Designing a minibinder against a LexA repressor DNA-binding domain

This site posed a problem of mixed chemistry: hydrophobic side chains lay among lysines and loop backbone, so a binder had to cover nonpolar surface while accommodating charges and hydrogen-bonding groups. The target was a LexA repressor DNA-binding domain-containing protein from Bacillaceae, and the binder was a 79-residue miniprotein. All structures and binding effects described here were computed; none were measured.

Target sequence: MHNYLLTKAQKRVLNEIALYIEEKNYPPAIRGICERLNLASSSTVKGHLDSLKEKGYLTWKEGKPRTLRMLISIEKKQK

Starting binder: SALVREVYNILKKNPLIAALAFVLEKDKNGNEVPVMDEEGARFLSLQLKKMLGLSEKTARIATMKALEFILPEYRAARQ

Predicted starting complex, target first:
């Protein structure tokens, strides 16, 4: 029923991807996420990305860098 | 109460709002349990203020009622 809820780590990763895209106008590579979160291990970040994809927040093309797409809007600006 | 019901309906219709308000934390047995931390409480209060047109004080009260009356339902549903 609530399989879409996020851990703190997953929330941080998702938020950082959203900020990166807003700032750069293109998605980060995994190393870019590692750097922005000060994480040494890309396998840790990959695990979070896999969970976020499973929960329906993200998609990407395997083996193609910078293809992350957010499937859900995190923030809406008020007019 | 009508306020609690309205907040509950918002959370059910907006899974991303719920996921940002109620984060998963591991307990000592490794189980992921929904909690509302300080960041989630501030986020939910701001969302309720915006979506329901509440005063800041009423939005905080509604957030505390979500902690007291709605979060337990999210916890129970994970069994």
């Amino acid at each position: 029923m609530h399989n879409y809820l996020l851990t703190k780590a997953q929330k941080r990763v998702l938020n950082e991807i959203a900020l990166y895209i807003e700032e750069k106008n293109y998605p980060p590579a995994i190393r870019g996420i590692c750097e922005r979160l000060n994480l040494a291990s890309s396998s840790t970040v990959k695990g979070h990305l896999d969970s976020l994809k499973e929960k329906g927040y993200l998609t990407w093309k395997e083996g193609k860098p910078r293809t992350l797409r957010m499937l859900i809007s995190i923030e809406k600006k008020q007019k | 109460s009508a306020l609690v019901r309205e907040v509950y309906n918002i959370l059910k219709k907006n899974p991303l709002i719920a996921a940002l308000a109620f984060v998963l934390e591991k307990d000592k047995n490794g189980n992921e349990v929904p909690v509302m931390d300080e960041e989630g409480a501030r986020f939910l209060s701001l969302q309720l203020k915006k979506m329901l047109g509440l005063s800041e004080k009423t939005a905080r009260i509604a957030t505390m009622k979500a902690l007291e009356f709605i979060l337990p339902e999210y916890r129970a549903a994970r069994q």

In the starting model, the binder's second helix lay against target Y4, L5, L6, K11, Y57, I72 and I74. Its first strand hydrogen-bonded to the backbone of target L6, and binder D37 and E39 formed salt bridges with target K8 and K11. Each trial mutated the best binder so far, called the parent sequence.

Trial 1. Assuming the binder acquired L20->F, the complex was predicted to be about as stable as before. In the second helix, the phenylalanine kept leucine's packing and backbone hydrogen bond with target K11 and also reached target N15 and I74. The pose shifted, however, and both salt bridges were lost, which may have offset the added packing. The parent sequence stayed unchanged.

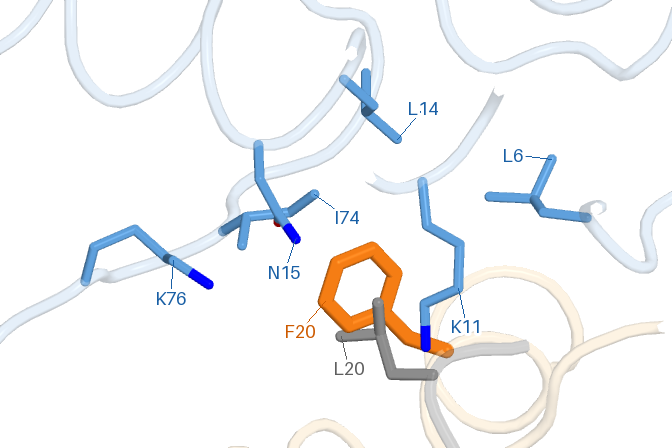
L20->F near target K11, N15 and I74, with the old side chain in gray, the new one in orange and target residues in blue. In every panel, a dashed line is a polar contact in that particular model; only those that persist from model to model count as bonds in the text.

Trial 2. As for L24->V, the binder ended up with weaker predicted binding, and the mutation was dropped. In the first strand, L24 had rested on target L5, L6 and T7 and paired its backbone with L6. The variant could not be placed reliably, but valine is shorter and branches closer to the backbone, so it plausibly covered this patch less well.

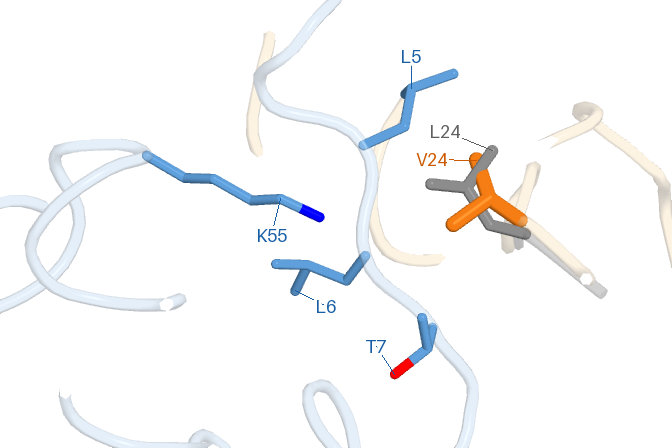
L24->V beside target L5, L6 and T7.

Trial 3. In the modelled complex, the A19->L + E39->R variant bound less favorably than the parent sequence and was set aside. Position 19, in the second helix, went from touching target L5 and L6 to Y4 and L5 as the pose shifted. In the third helix, R39 traded the salt bridge with target K11 for one with target E16, but came close to target R36. Either the extra bulk or this like-charge repulsion could have been responsible.

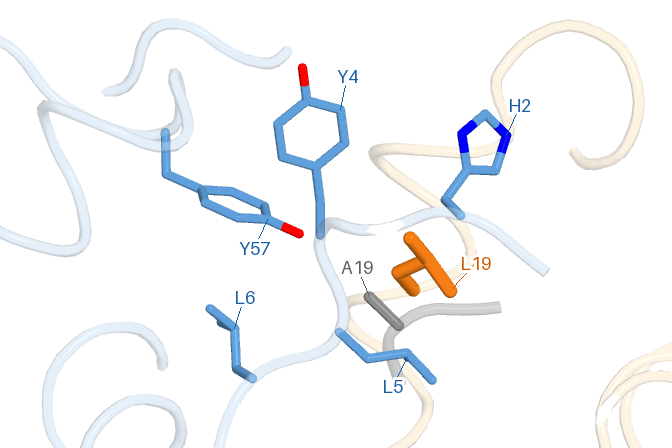
A19->L near target Y4, L5 and L6.

Trial 4. With V23->M + A77->F, predicted affinity fell sharply, and neither mutation was kept. V23, in the first strand, had only grazed target L6, K8 and K11, as A77, in the fourth helix, had grazed target M1 and H2. No dependable pose emerged. Both replacements were larger, so slight contact may not have meant spare room.

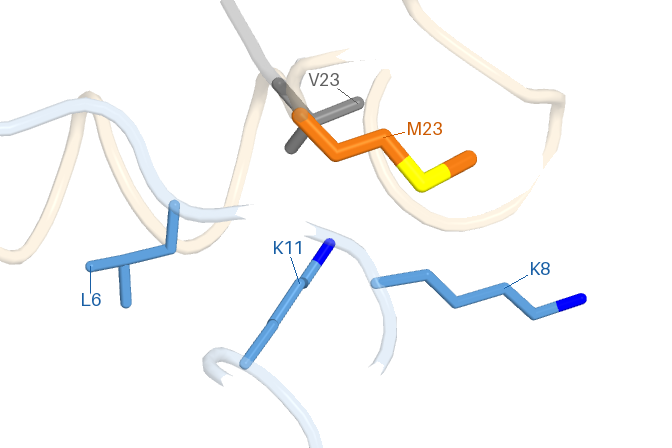
V23->M near target L6, K8 and K11.

Trial 5. Given L16->Y, the complex was expected to remain about as stable, so the parent sequence stood. This second-helix leucine had lain against target Y57, I72 and I74, and tyrosine retained the first two. Both salt bridges disappeared again with no clear net penalty, suggesting that they were not essential.

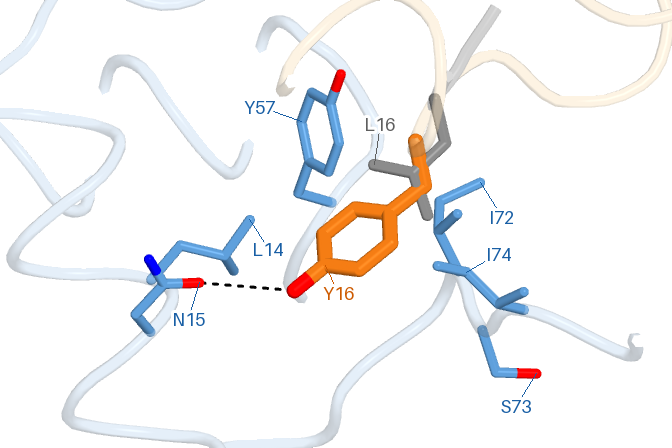
L16->Y near target Y57, I72 and I74.

Trial 6. As for A18->R + L20->K, predicted binding became far weaker, and the pair was discarded. In the second helix, A18 had brushed target Y4 and L5, while L20 had rested on target K11. The variant had no reliable pose. A lysine beside K11 might have been repelled, or arginine might have been too large for position 18.

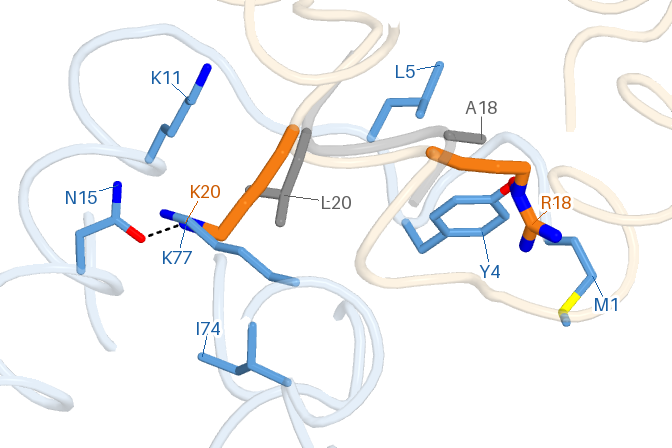
A18->R + L20->K near target Y4, L5 and K11.

Trial 7. In the calculations, the E68->G + Y74->E variant bound far less favorably than the parent sequence, which was retained. Both positions lay in the fourth helix, where E68 had no lasting target contact and Y74 leaned on target H2. The variant's placement was uncertain. Glycine may have destabilized the helix, or the lost ring may have mattered; the pair could not distinguish these causes.

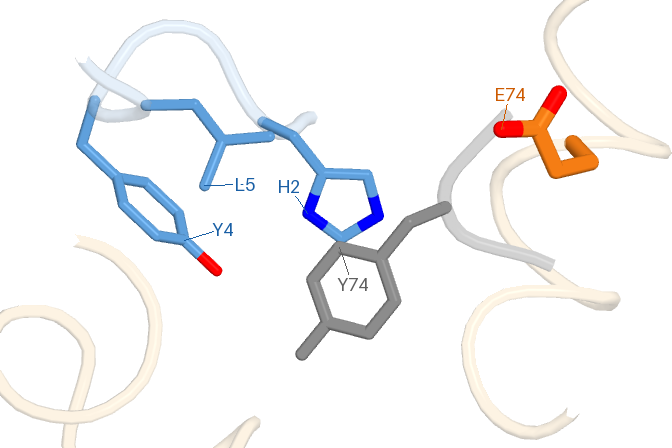
Y74->E near target H2, Y4 and L5, with the variant laid onto the earlier design's pose.

Trial 8. With V23->K + K50->F, computed affinity dropped steeply, and both mutations were rejected. No trustworthy pose was found. Lysine at strand position 23 would have added positive charge near target K8 and K11, while phenylalanine in the third helix replaced a lysine that skimmed polar target K76 and Q78. As in trial 4, a longer side chain at 23 accompanied a large loss, though never on its own.

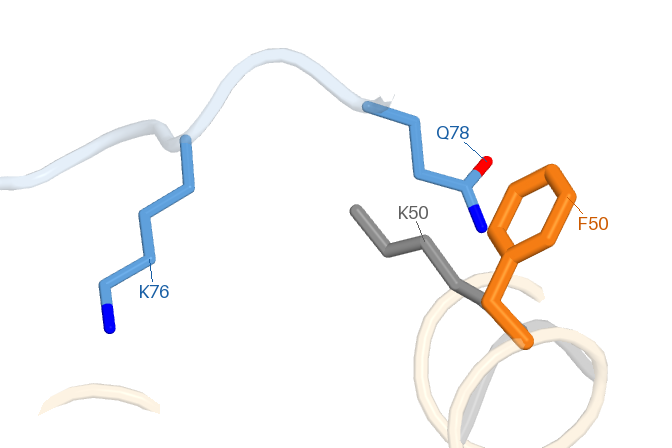
K50->F near target K76 and Q78, with the variant laid onto the earlier design's pose.

Trial 9. Assuming L16->K, the complex was predicted to be more stable, and this variant became the parent sequence. Where leucine had only packed against target Y57, I72 and I74, lysine lay along Y4, G56, Y57 and I72 and hydrogen-bonded to the backbones of target G56 and L71. Its own backbone bonded to Y57. The pose shifted, bringing binder L20 onto Y57 and binder F22 onto target L5, and both original salt bridges opened. Lysine probably suited this spot because its hydrocarbon stem could pack while its amine reached backbone carbonyls, bonds that neither leucine nor tyrosine had made.

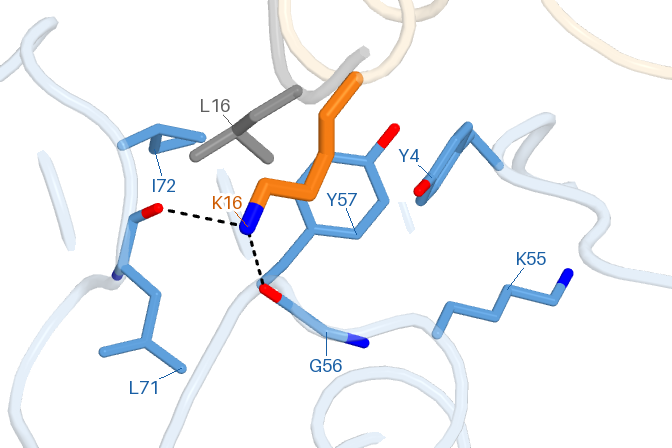
L16->K near target G56, Y57, L71 and I72, with the old binder laid onto the new pose.

Trial 10. As for I17->K + E39->D, the binder was expected to bind about as well as before, and neither was adopted. In the second helix, K17 settled on target I72, which isoleucine had only brushed, while the shorter D39 lost a faint contact with target N15. Binder F43 also met target E75, but these small changes apparently added little.

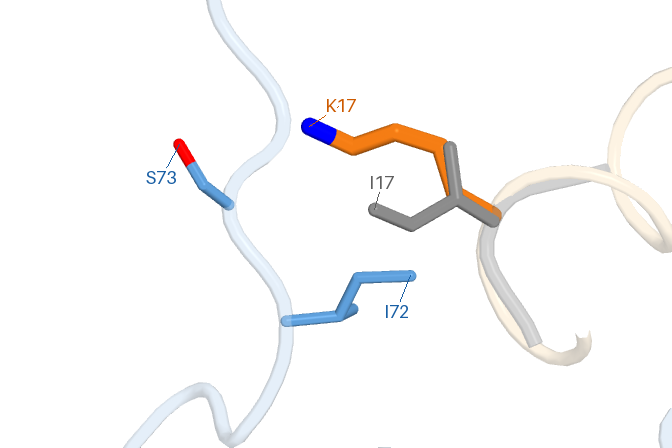
I17->K beside target I72 and S73.

Trial 11. In the modelled complex, the Y74->E + R78->M variant bound more favorably and became the parent sequence. In the fourth helix, Y74 had by now been resting on target L5; E74 instead lay against target M1 and hydrogen-bonded to the backbones of M1 and H2. M78 packed against target H2, whereas arginine had merely skimmed N3 and L5. Binder P15, A18 and F22 also gained contact with M1, suggesting a better hold on the target's N-terminus. Y74->E had fared badly in trial 7, but both its companion mutation and the parent sequence differed, so neither mutation here could take sole credit.

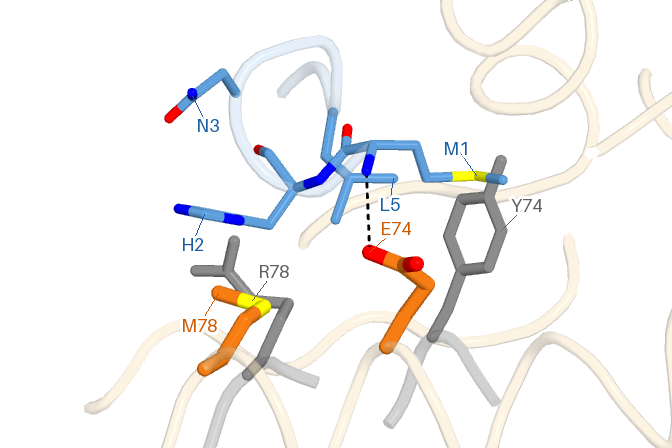
Y74->E + R78->M near target M1, H2, N3 and L5.

Trial 12. With I17->N + L24->Y, predicted affinity fell, and the parent sequence was kept. N17 gave up packing on target I72 for contact with I74 and a hydrogen bond to the S73 backbone. Y24 preserved leucine's contacts with target L5 and L6, including the backbone pairing. Elsewhere, binder K16 left target I72, binder V23 left target K11, and binder K50 lost a salt bridge to target E75. These losses may have outweighed the new contacts around I74.

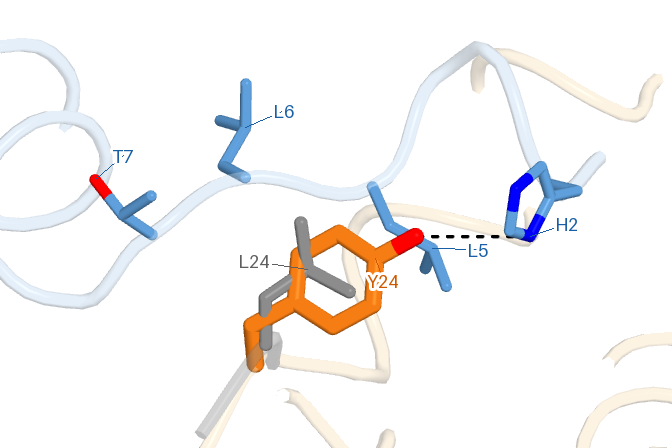
L24->Y beside target L5, L6 and T7.

Trial 13. Given V33->I, the complex was expected to be about as stable as before, and the mutation was not carried forward. Neither residue at this second-strand position made steady contact with the target, so the extra carbon presumably had nothing to add to the interface.

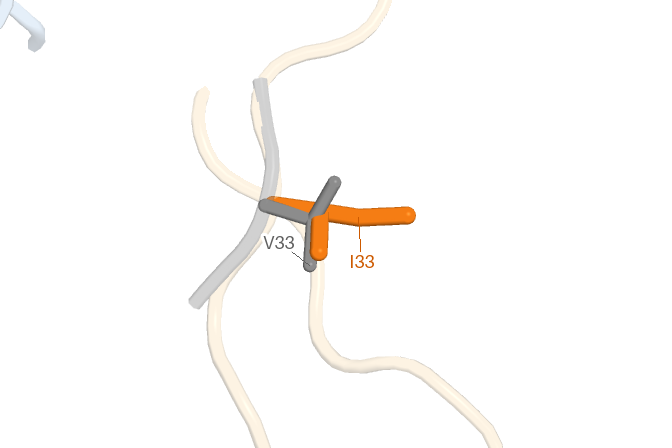
V33->I, with no target residue close enough to be drawn.

Trial 14. As for R42->Y + Q47->R, predicted binding stayed about the same, leaving the parent sequence in place. Both lay in the third helix, where position 42 had no steady target contact before or after. Q47 had grazed target E75, whereas R47 hydrogen-bonded to the target S73 backbone. Binder E39 gained a salt bridge to target K77 while binder K50 lost its bridge to E75, perhaps an even exchange.

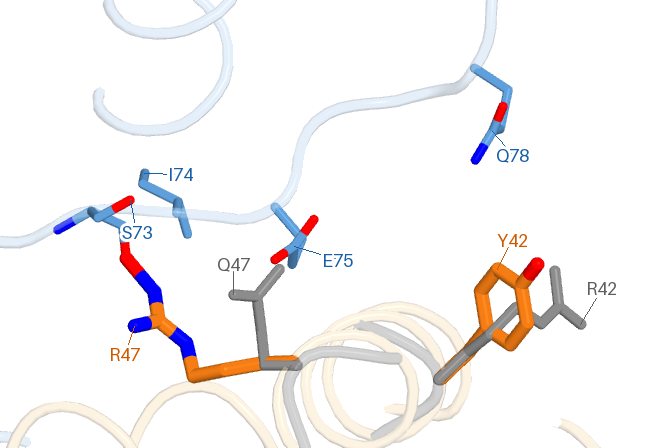
R42->Y + Q47->R near target S73, I74 and E75.

Trial 15. In the calculations, the A18->S + A19->L variant bound far less favorably than the parent sequence and was abandoned. These second-helix alanines had fitted against target M1 (A18) and target Y4 and L5 (A19). The variant gave no credible pose. Leucine at 19 had now appeared in two unfavorable pairs, hinting at crowding, although a polar serine against M1 could also have hurt.

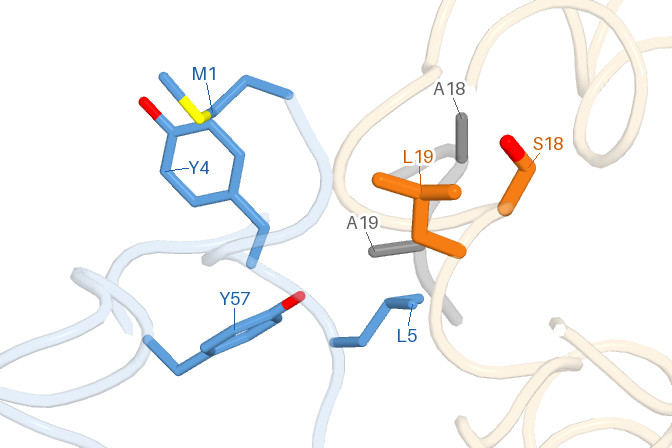
A18->S + A19->L near target M1, Y4 and L5.

Trial 16. With F43->D + Q47->R, predicted affinity rose, and both mutations entered the parent sequence. In the third helix, D43 kept phenylalanine's contact with target I74 and added a salt bridge to target K76. R47 went beyond glutamine's light touch, packing on target E75 and hydrogen-bonding to both the backbone and side chain of target S73. Binder L46 also settled against target K76 and K77. Since Q47->R had brought no clear gain in trial 14, charge pairing by D43 probably mattered, alone or together with R47.

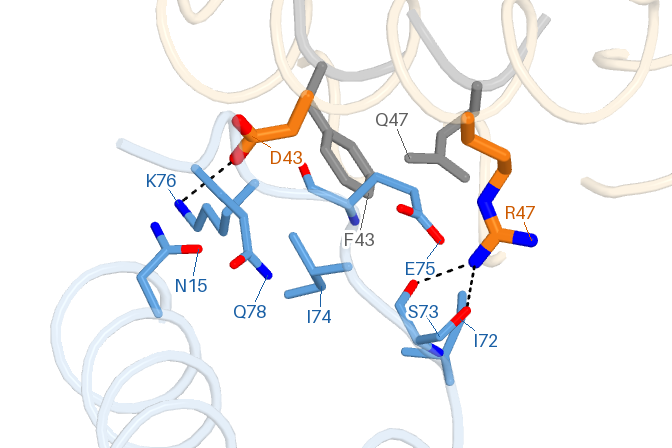
F43->D + Q47->R near target S73, I74, E75 and K76.

Trial 17. Assuming F22->R + L46->A, the complex was predicted to be far less stable, and the pair was rejected. In the first strand, R22 kept the backbone hydrogen bond to target K11 but lost phenylalanine's packing on target M1 and L5. Binder P15, A18 and A19 lost M1 too. In the third helix, alanine no longer reached target E75, K76 and K77. Nonpolar contact vanished in two separate regions, and either loss could have dominated.

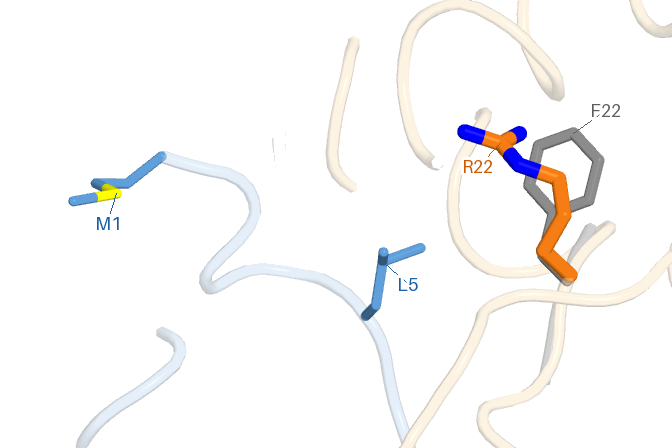
F22->R near target M1 and L5.

The best design came from trial 16 and carried L16->K + F43->D + Q47->R + Y74->E + R78->M. It was predicted to bind far better than the starting binder, with a confidently modelled interface.

Final binder: SALVREVYNILKKNPKIAALAFVLEKDKNGNEVPVMDEEGARDLSLRLKKMLGLSEKTARIATMKALEFILPEERAAMQ

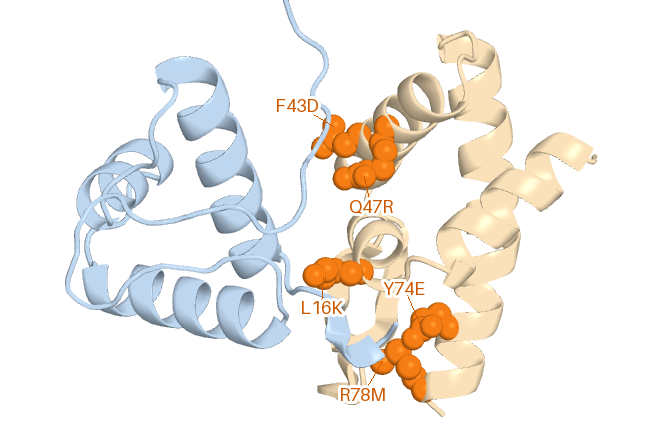
The whole final complex, with the target in pale blue, the binder in pale orange and the side chains that differ from the start as orange spheres.

For this target, the predictions favored a close nonpolar fit around its N-terminal M1, Y4, L5 and L6. The binder supplied this with small alanines at 18 and 19, phenylalanine at 22, and leucine at 24, which also paired its backbone with target L6. Glutamate at 74 together with methionine at 78 held target M1 and H2. At binder position 16, the preferred residue was lysine, able to pack against target Y57 and bond to nearby backbone, with a hydrophobic residue at 20 alongside. Along target S73 to K77, the models favored aspartate at 43 for K76, arginine at 47 for S73, and leucine at 46 for packing.

The predictions disfavored shortening L24 to valine. Less certainly, because these changes came only in pairs, they argued against enlarging binder positions 19 and 23, placing positive charge near target K8 and K11, introducing glycine into the fourth helix, and stripping the hydrophobic side chains from 22 and 46.